The starting design was a 68-residue minibinder set against a DUF1292 domain-containing protein from Negativicoccus succinicivorans.

Target sequence: MNDTEVKERLAELGVVETEAEDEVLLVQDFADGRYAVITDSEGRAPETFAEELYWTLYADDGEFLWTVTIQDGAALADLLAAGAGDEDLITRMSDLRAKNTEEFLNRQ

Starting sequence: KRIFFEPIRNEWGILKKIKKEFDEVKESGDEEEVEDFMREAREEYKDEFSDYLDEVMDRMLEKYEEKR

The binder's N-terminal loop lay across the target's strands, with R2 paired to target D29 and F5 resting on target L25, Y35 and V37. Binder helices 1 and 3 met the target helix bearing R97, T101, F104 and L105. All structures and binding outcomes described here were computed, and none was measured. Each round mutated the best design so far, called the template.

Round 1 introduced F5S, E27K and Y52W, giving a stronger predicted binder. S5 gave up the phenylalanine's hydrophobic contacts and only grazed target E21, while position 27 stayed out of the interface. W52 kept the hydrogen bond to target T101 and now lay against T101 as well as R97. The larger ring may have helped, but its effect was not isolated. All three mutations were carried forward.

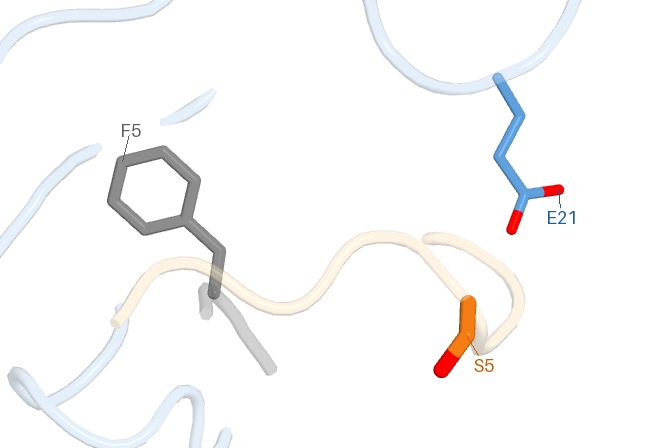
F5S near target E21, with the old binder laid onto the new pose (old side chain gray, new orange, target residues blue). These views use one predicted model apiece and draw its polar contacts as dashes; a bond that most other predictions lack is treated as absent in the text.

In round 2, K19L and V56E sharply reduced predicted target engagement. Both original residues had touched target F104, and the variant could not be placed reliably. A carboxylate beside that aromatic ring was a plausible cost.

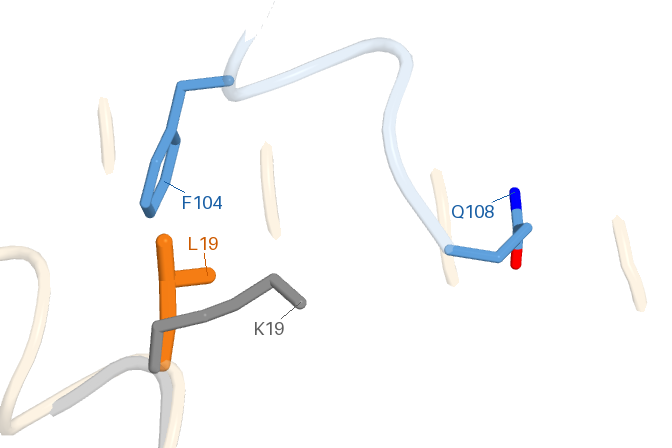
K19L laid onto the earlier pose, with target F104 and Q108.

The round 3 variant, E11S with K19E and K26Y, was predicted to lose much of its affinity. Binder E11 had formed a salt bridge with target R97 and a hydrogen bond to the T67 backbone, K19 had leaned on target F104, and K26 had been peripheral. No dependable binding mode emerged to show which change mattered.

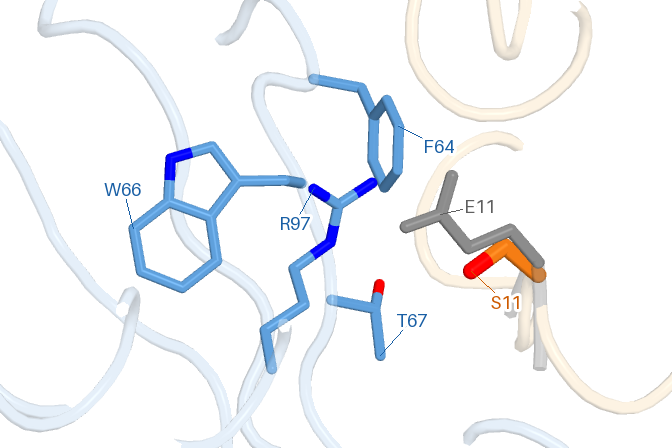
E11S with target F64, W66, T67 and R97.

Under R2K and K16R in round 4, the modelled interaction was essentially unaffected. K2 lost the salt bridge to target D29, while R16 preserved the bonds to target E52 and Y54. New contacts from binder I3 and F4 may have compensated. The template was retained.

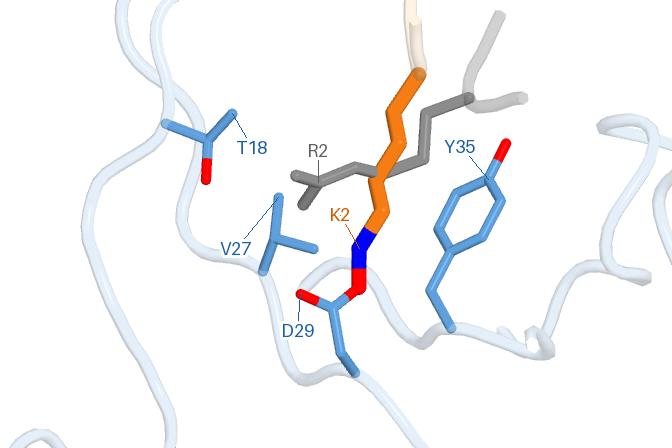
R2K with target T18, V27, D29 and Y35.

Swapping in E6R and G13K in round 5 strengthened predicted binding. E6 had lacked a stable partner and G13 had only brushed target Y54, whereas R6 and K13 formed salt bridges with target E23 and E42, respectively. Positive charge appeared to suit these acidic loops, and both mutations entered the template.

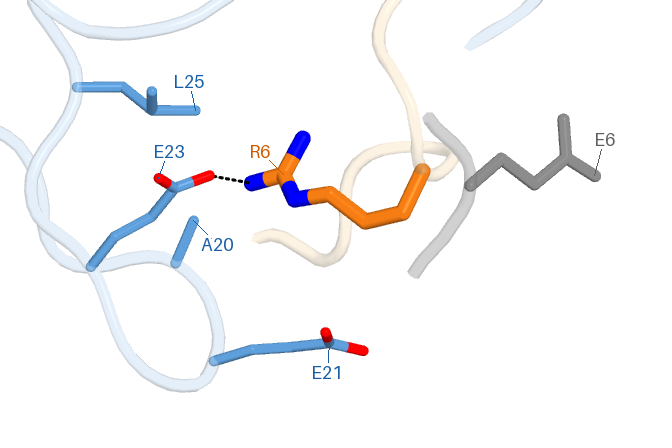
E6R with target A20, E21, E23 and L25.

Round 6 tested N10L alone, and computed engagement fell. The asparagine had hydrogen-bonded to the backbone of target S41 and rested on Y54. Leucine, whose side chain cannot make that bond, found no lasting contact, and binder W12 and K16 also lost interactions with target Y54. The mutation was dropped.

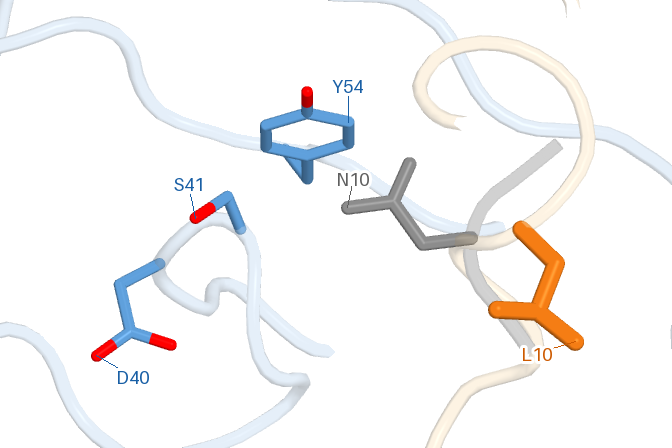
N10L with target D40, S41 and Y54.

The K1S and N10R variant of round 7 gained predicted affinity. Position 1 had no persistent contact before or after. R10 exchanged the bond to target S41 for packing and a salt bridge with E42, making it the likelier contributor, and binder I3 settled onto target V27 and Y35. Although binder R6 lost its pairing with target E23, this variant became the template.

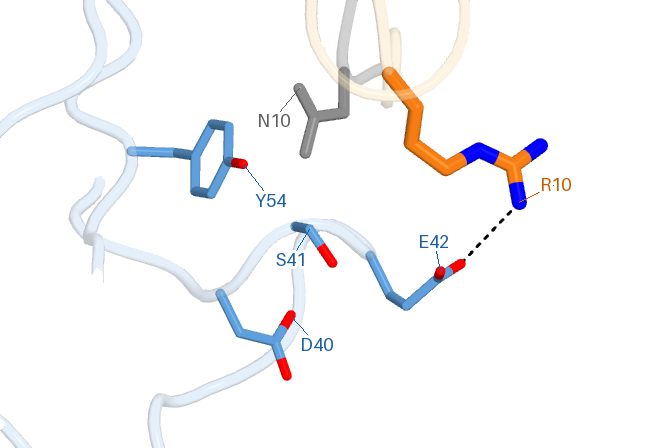
N10R with target D40, S41, E42 and Y54.

With F4N, W52Q and V56M in round 8, the modelled interaction was strongly disfavoured. In the template, F4 had contacted target A20 and E21, W52 target R97 and T101, and V56 target L105. The variant had no reliable placement, possibly because two aromatic surfaces were removed together.

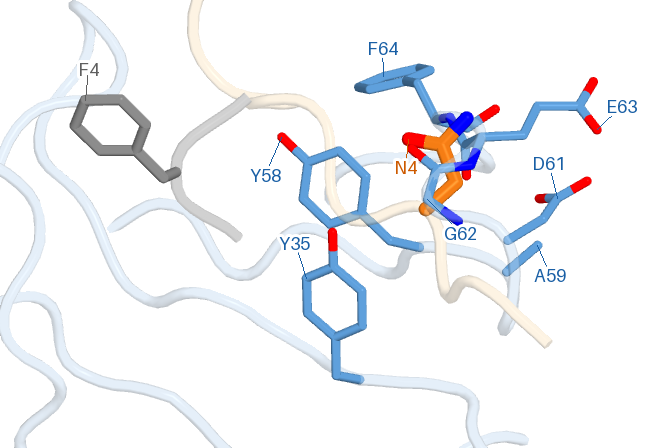
F4N laid onto the earlier pose, with target residues including Y35, Y58 and F64.

Round 9 introduced I8G and produced a far weaker predicted binder. I8 had only skimmed target E42, G43 and Y58. With glycine, the binder shifted and position 8 made a backbone hydrogen bond to target T67. The branched side chain may therefore have mattered more for holding the loop's shape than for direct contact.

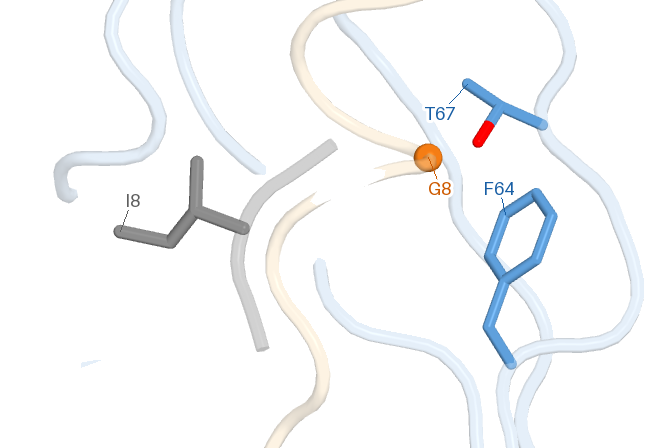
I8G with target F64 and T67, the old binder laid onto the new pose.

The effect of F4R, K19F and R59M in round 10 was a large drop in predicted engagement. Methionine could not reproduce the salt bridge from R59 to target E102, and the side chains facing target A20, E21 and F104 changed too. The resulting pose was too uncertain to interpret.

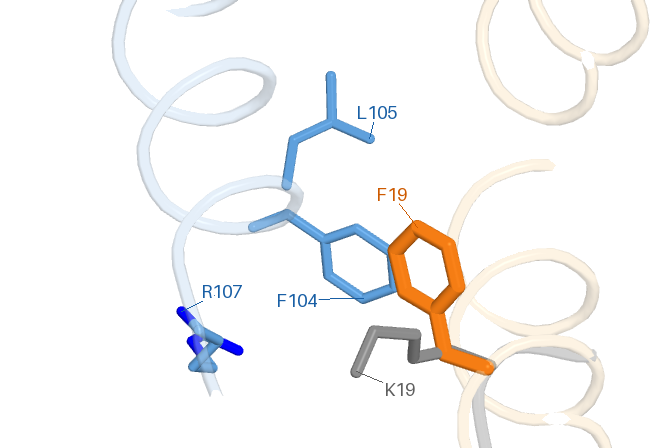
K19F laid onto the earlier pose, with target F104, L105 and R107.

In round 11, the R10L, R59E and K63R variant was expected to lose considerable affinity. L10 lost the salt bridge to target E42, and E59 the one to target E102. R63 picked up E102 and kept the hydrogen bond to target N106, which apparently did not make up the difference.

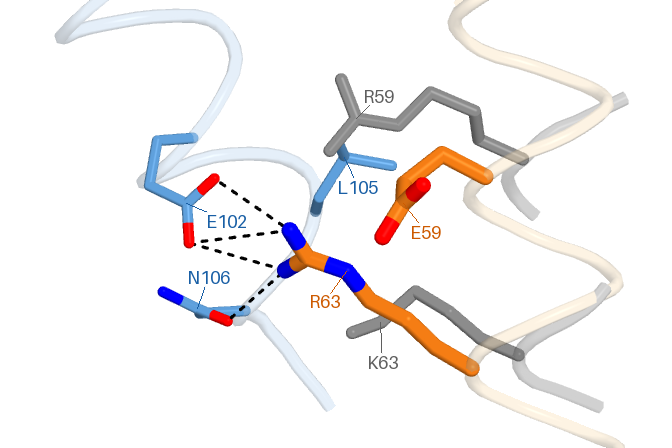
K63R and R59E with target E102, L105 and N106.

Under I3Y and R59E in round 12, the predicted interaction was about unchanged. Y3 kept target V27 and Y35, reached T18 and hydrogen-bonded to D29. E59 still touched target L105 but placed a negative charge near target E102, and binder W52 lost its hydrogen bond. Gains and losses may have cancelled, and neither mutation was kept.

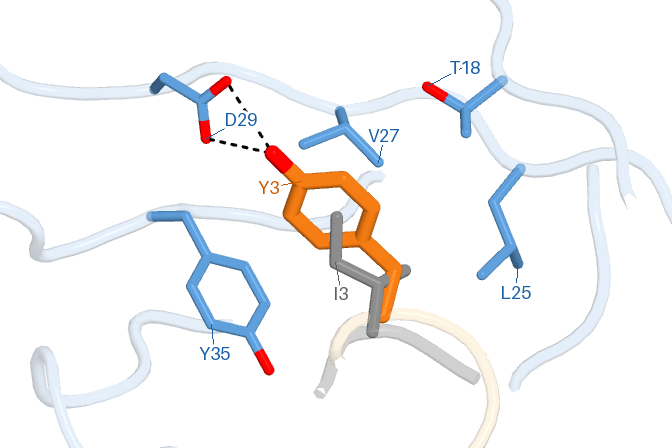
I3Y with target T18, L25, V27, D29 and Y35.

Swapping in I3E and I8Q in round 13 left predicted binding much weaker. E3 gave up the packing against target V27 and scarcely reached Y35, consistent with a charge fitting poorly on a hydrophobic patch. Q8 remained at the edge of contact, but may have supported the loop less well than isoleucine.

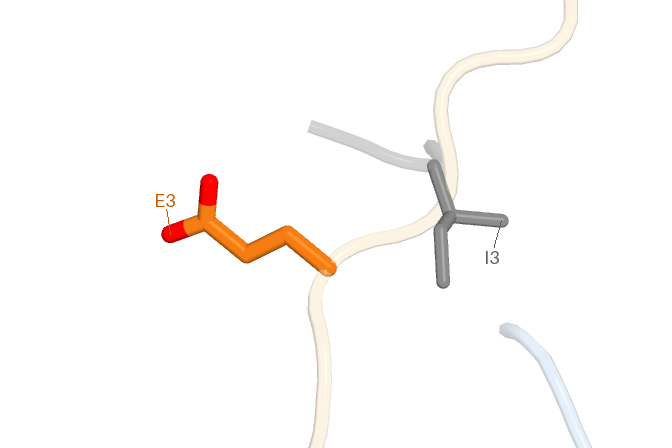
I3E, the old binder laid onto the new pose, with no target residue close enough to draw.

Round 14 combined I8V and K63E, and computed engagement was greatly reduced. V8 sat against target G43, while E63 lost the hydrogen bond to target N106, and binder I3 slipped off target V27 and Y35. The charge reversal on a helix facing target E102 and the shorter loop side chain could both have contributed.

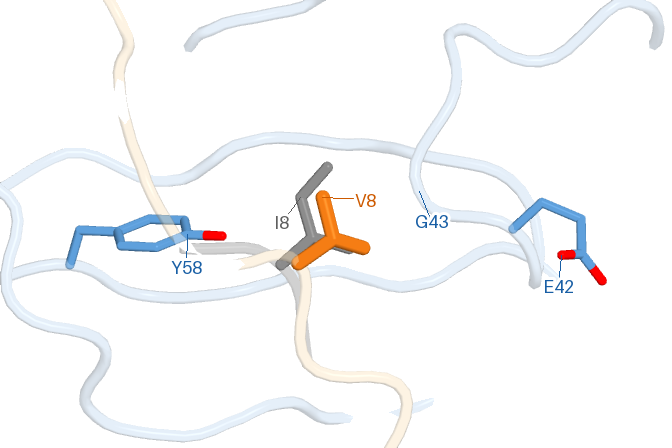
I8V with target E42, G43 and Y58.

The W52M and K63W variant of round 15 suffered a large loss of predicted affinity. It removed the indole that had covered target R97 and bonded to T101, along with the amine that had bonded to target N106. No trustworthy pose remained from which to read new contacts.

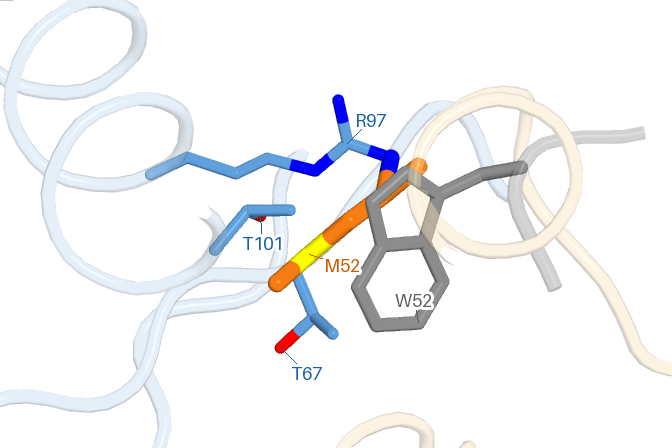
W52M with target T67, R97 and T101.

With F4A alone in round 16, the modelled interaction was favoured. Alanine touched target A20 and E21 just as phenylalanine had, and binder I3 additionally reached target L25, although R2 lost a bond to the backbone of target G33. The ring appeared dispensable, and removing it may have let the loop settle. F4A joined the template.

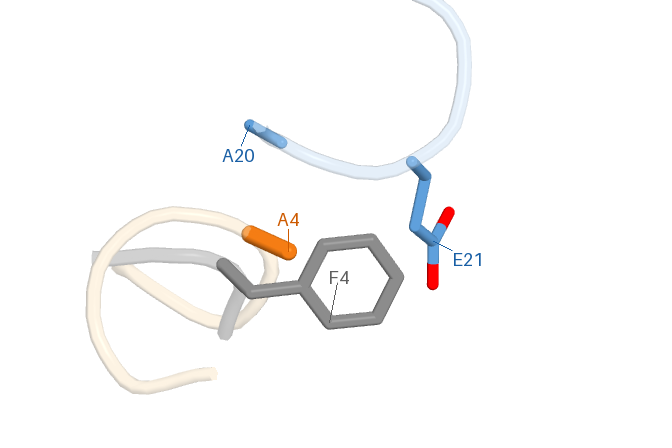
F4A with target A20 and E21.

Round 17 introduced A4W, K13H and K16I, yielding a far weaker predicted binder. The pose shifted, and the bulky W4 hardly met target E21. H13 contacted target S41 and Y54, and I16 target F104, but these seemed poor substitutes for the lysines' salt bridges to target E42 and E52.

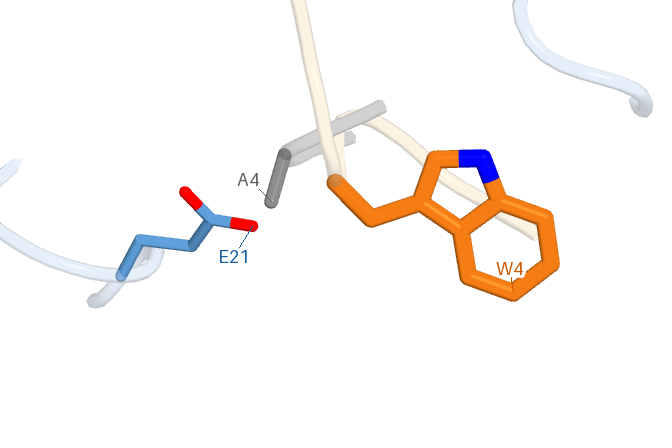
A4W with target E21, the old binder laid onto the new pose.

In round 18, R6F, I8T and E11P lowered predicted engagement steeply. Position 6 left target V37, G43 and Y58 for R44, T8 made a backbone hydrogen bond to target Y58, and P11 lost the salt bridge to target R97. The binder moved and its R2 parted from target D29, suggesting a less favourable arrangement of the whole loop.

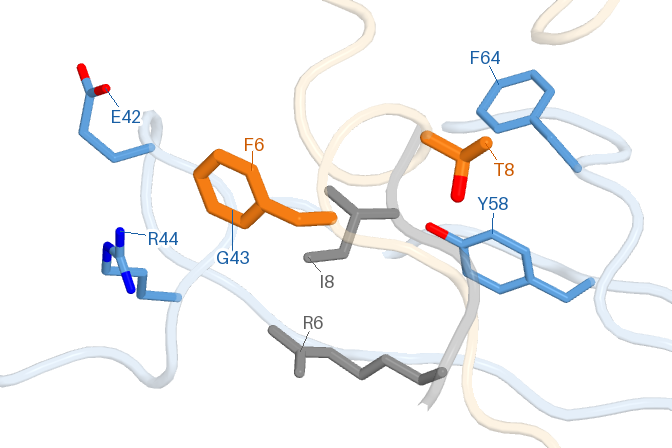
R6F and I8T with target E42, G43, R44, Y58 and F64, the old binder laid onto the new pose.

The I8G and R10L variant of round 19 was predicted to lose much of the template's affinity. G8 had no consistent partner, and L10 only grazed the target loop where arginine had bonded to E42. Binder P7 also lost its backbone hydrogen bond to target Y58. This agreed with the earlier single mutations to glycine and leucine at these positions.

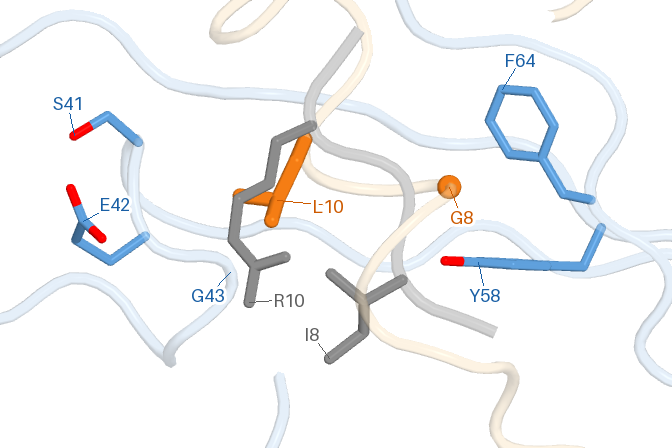
R10L and I8G with target S41, E42, G43, Y58 and F64.

The best design overall came from round 16 and was predicted to bind far better than the start. It carried K1S, F4A, F5S, E6R, N10R, G13K, E27K and Y52W.

Final sequence: SRIASRPIRREWKILKKIKKEFDEVKKSGDEEEVEDFMREAREEYKDEFSDWLDEVMDRMLEKYEEKR

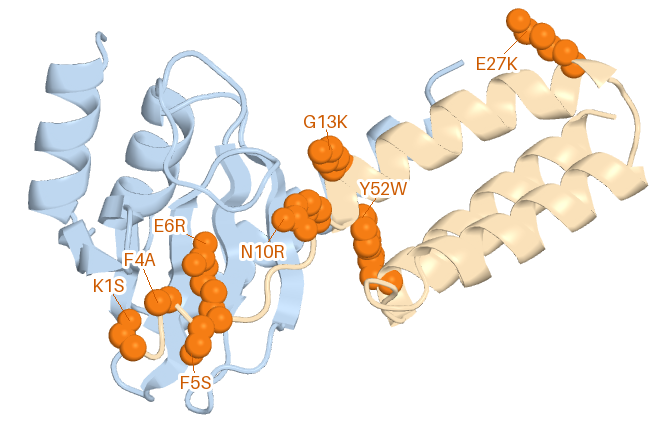
The final complex, with the target pale blue, the binder pale orange and side chains that differ from the start as orange spheres.

Overall, the predictions favoured basic side chains facing the target's acidic residues: binder R10 and K13 at target E42, K16 at target E52, and less decisively R2 at target D29 and R59 at target E102. Along the target's strands, they favoured a hydrophobic or aromatic residue at binder position 3, a small one at 4, arginine at 6 and isoleucine at 8. Against the target helix, the preferred binder offered an acidic E11 to target R97, tryptophans at 12 and 52 around target T101, and the aliphatic parts of L15, K19, V56 and K63 to target F104 and L105, although W12 and L15 were never varied.

The clearest things to avoid were glycine at binder position 8 and leucine at 10, each disfavoured on its own. Variants that replaced binder E11, K19 or W52, or put glutamate at 3, 56 or 63, also fared poorly in the predictions, but always carried other mutations that may have shared the cost.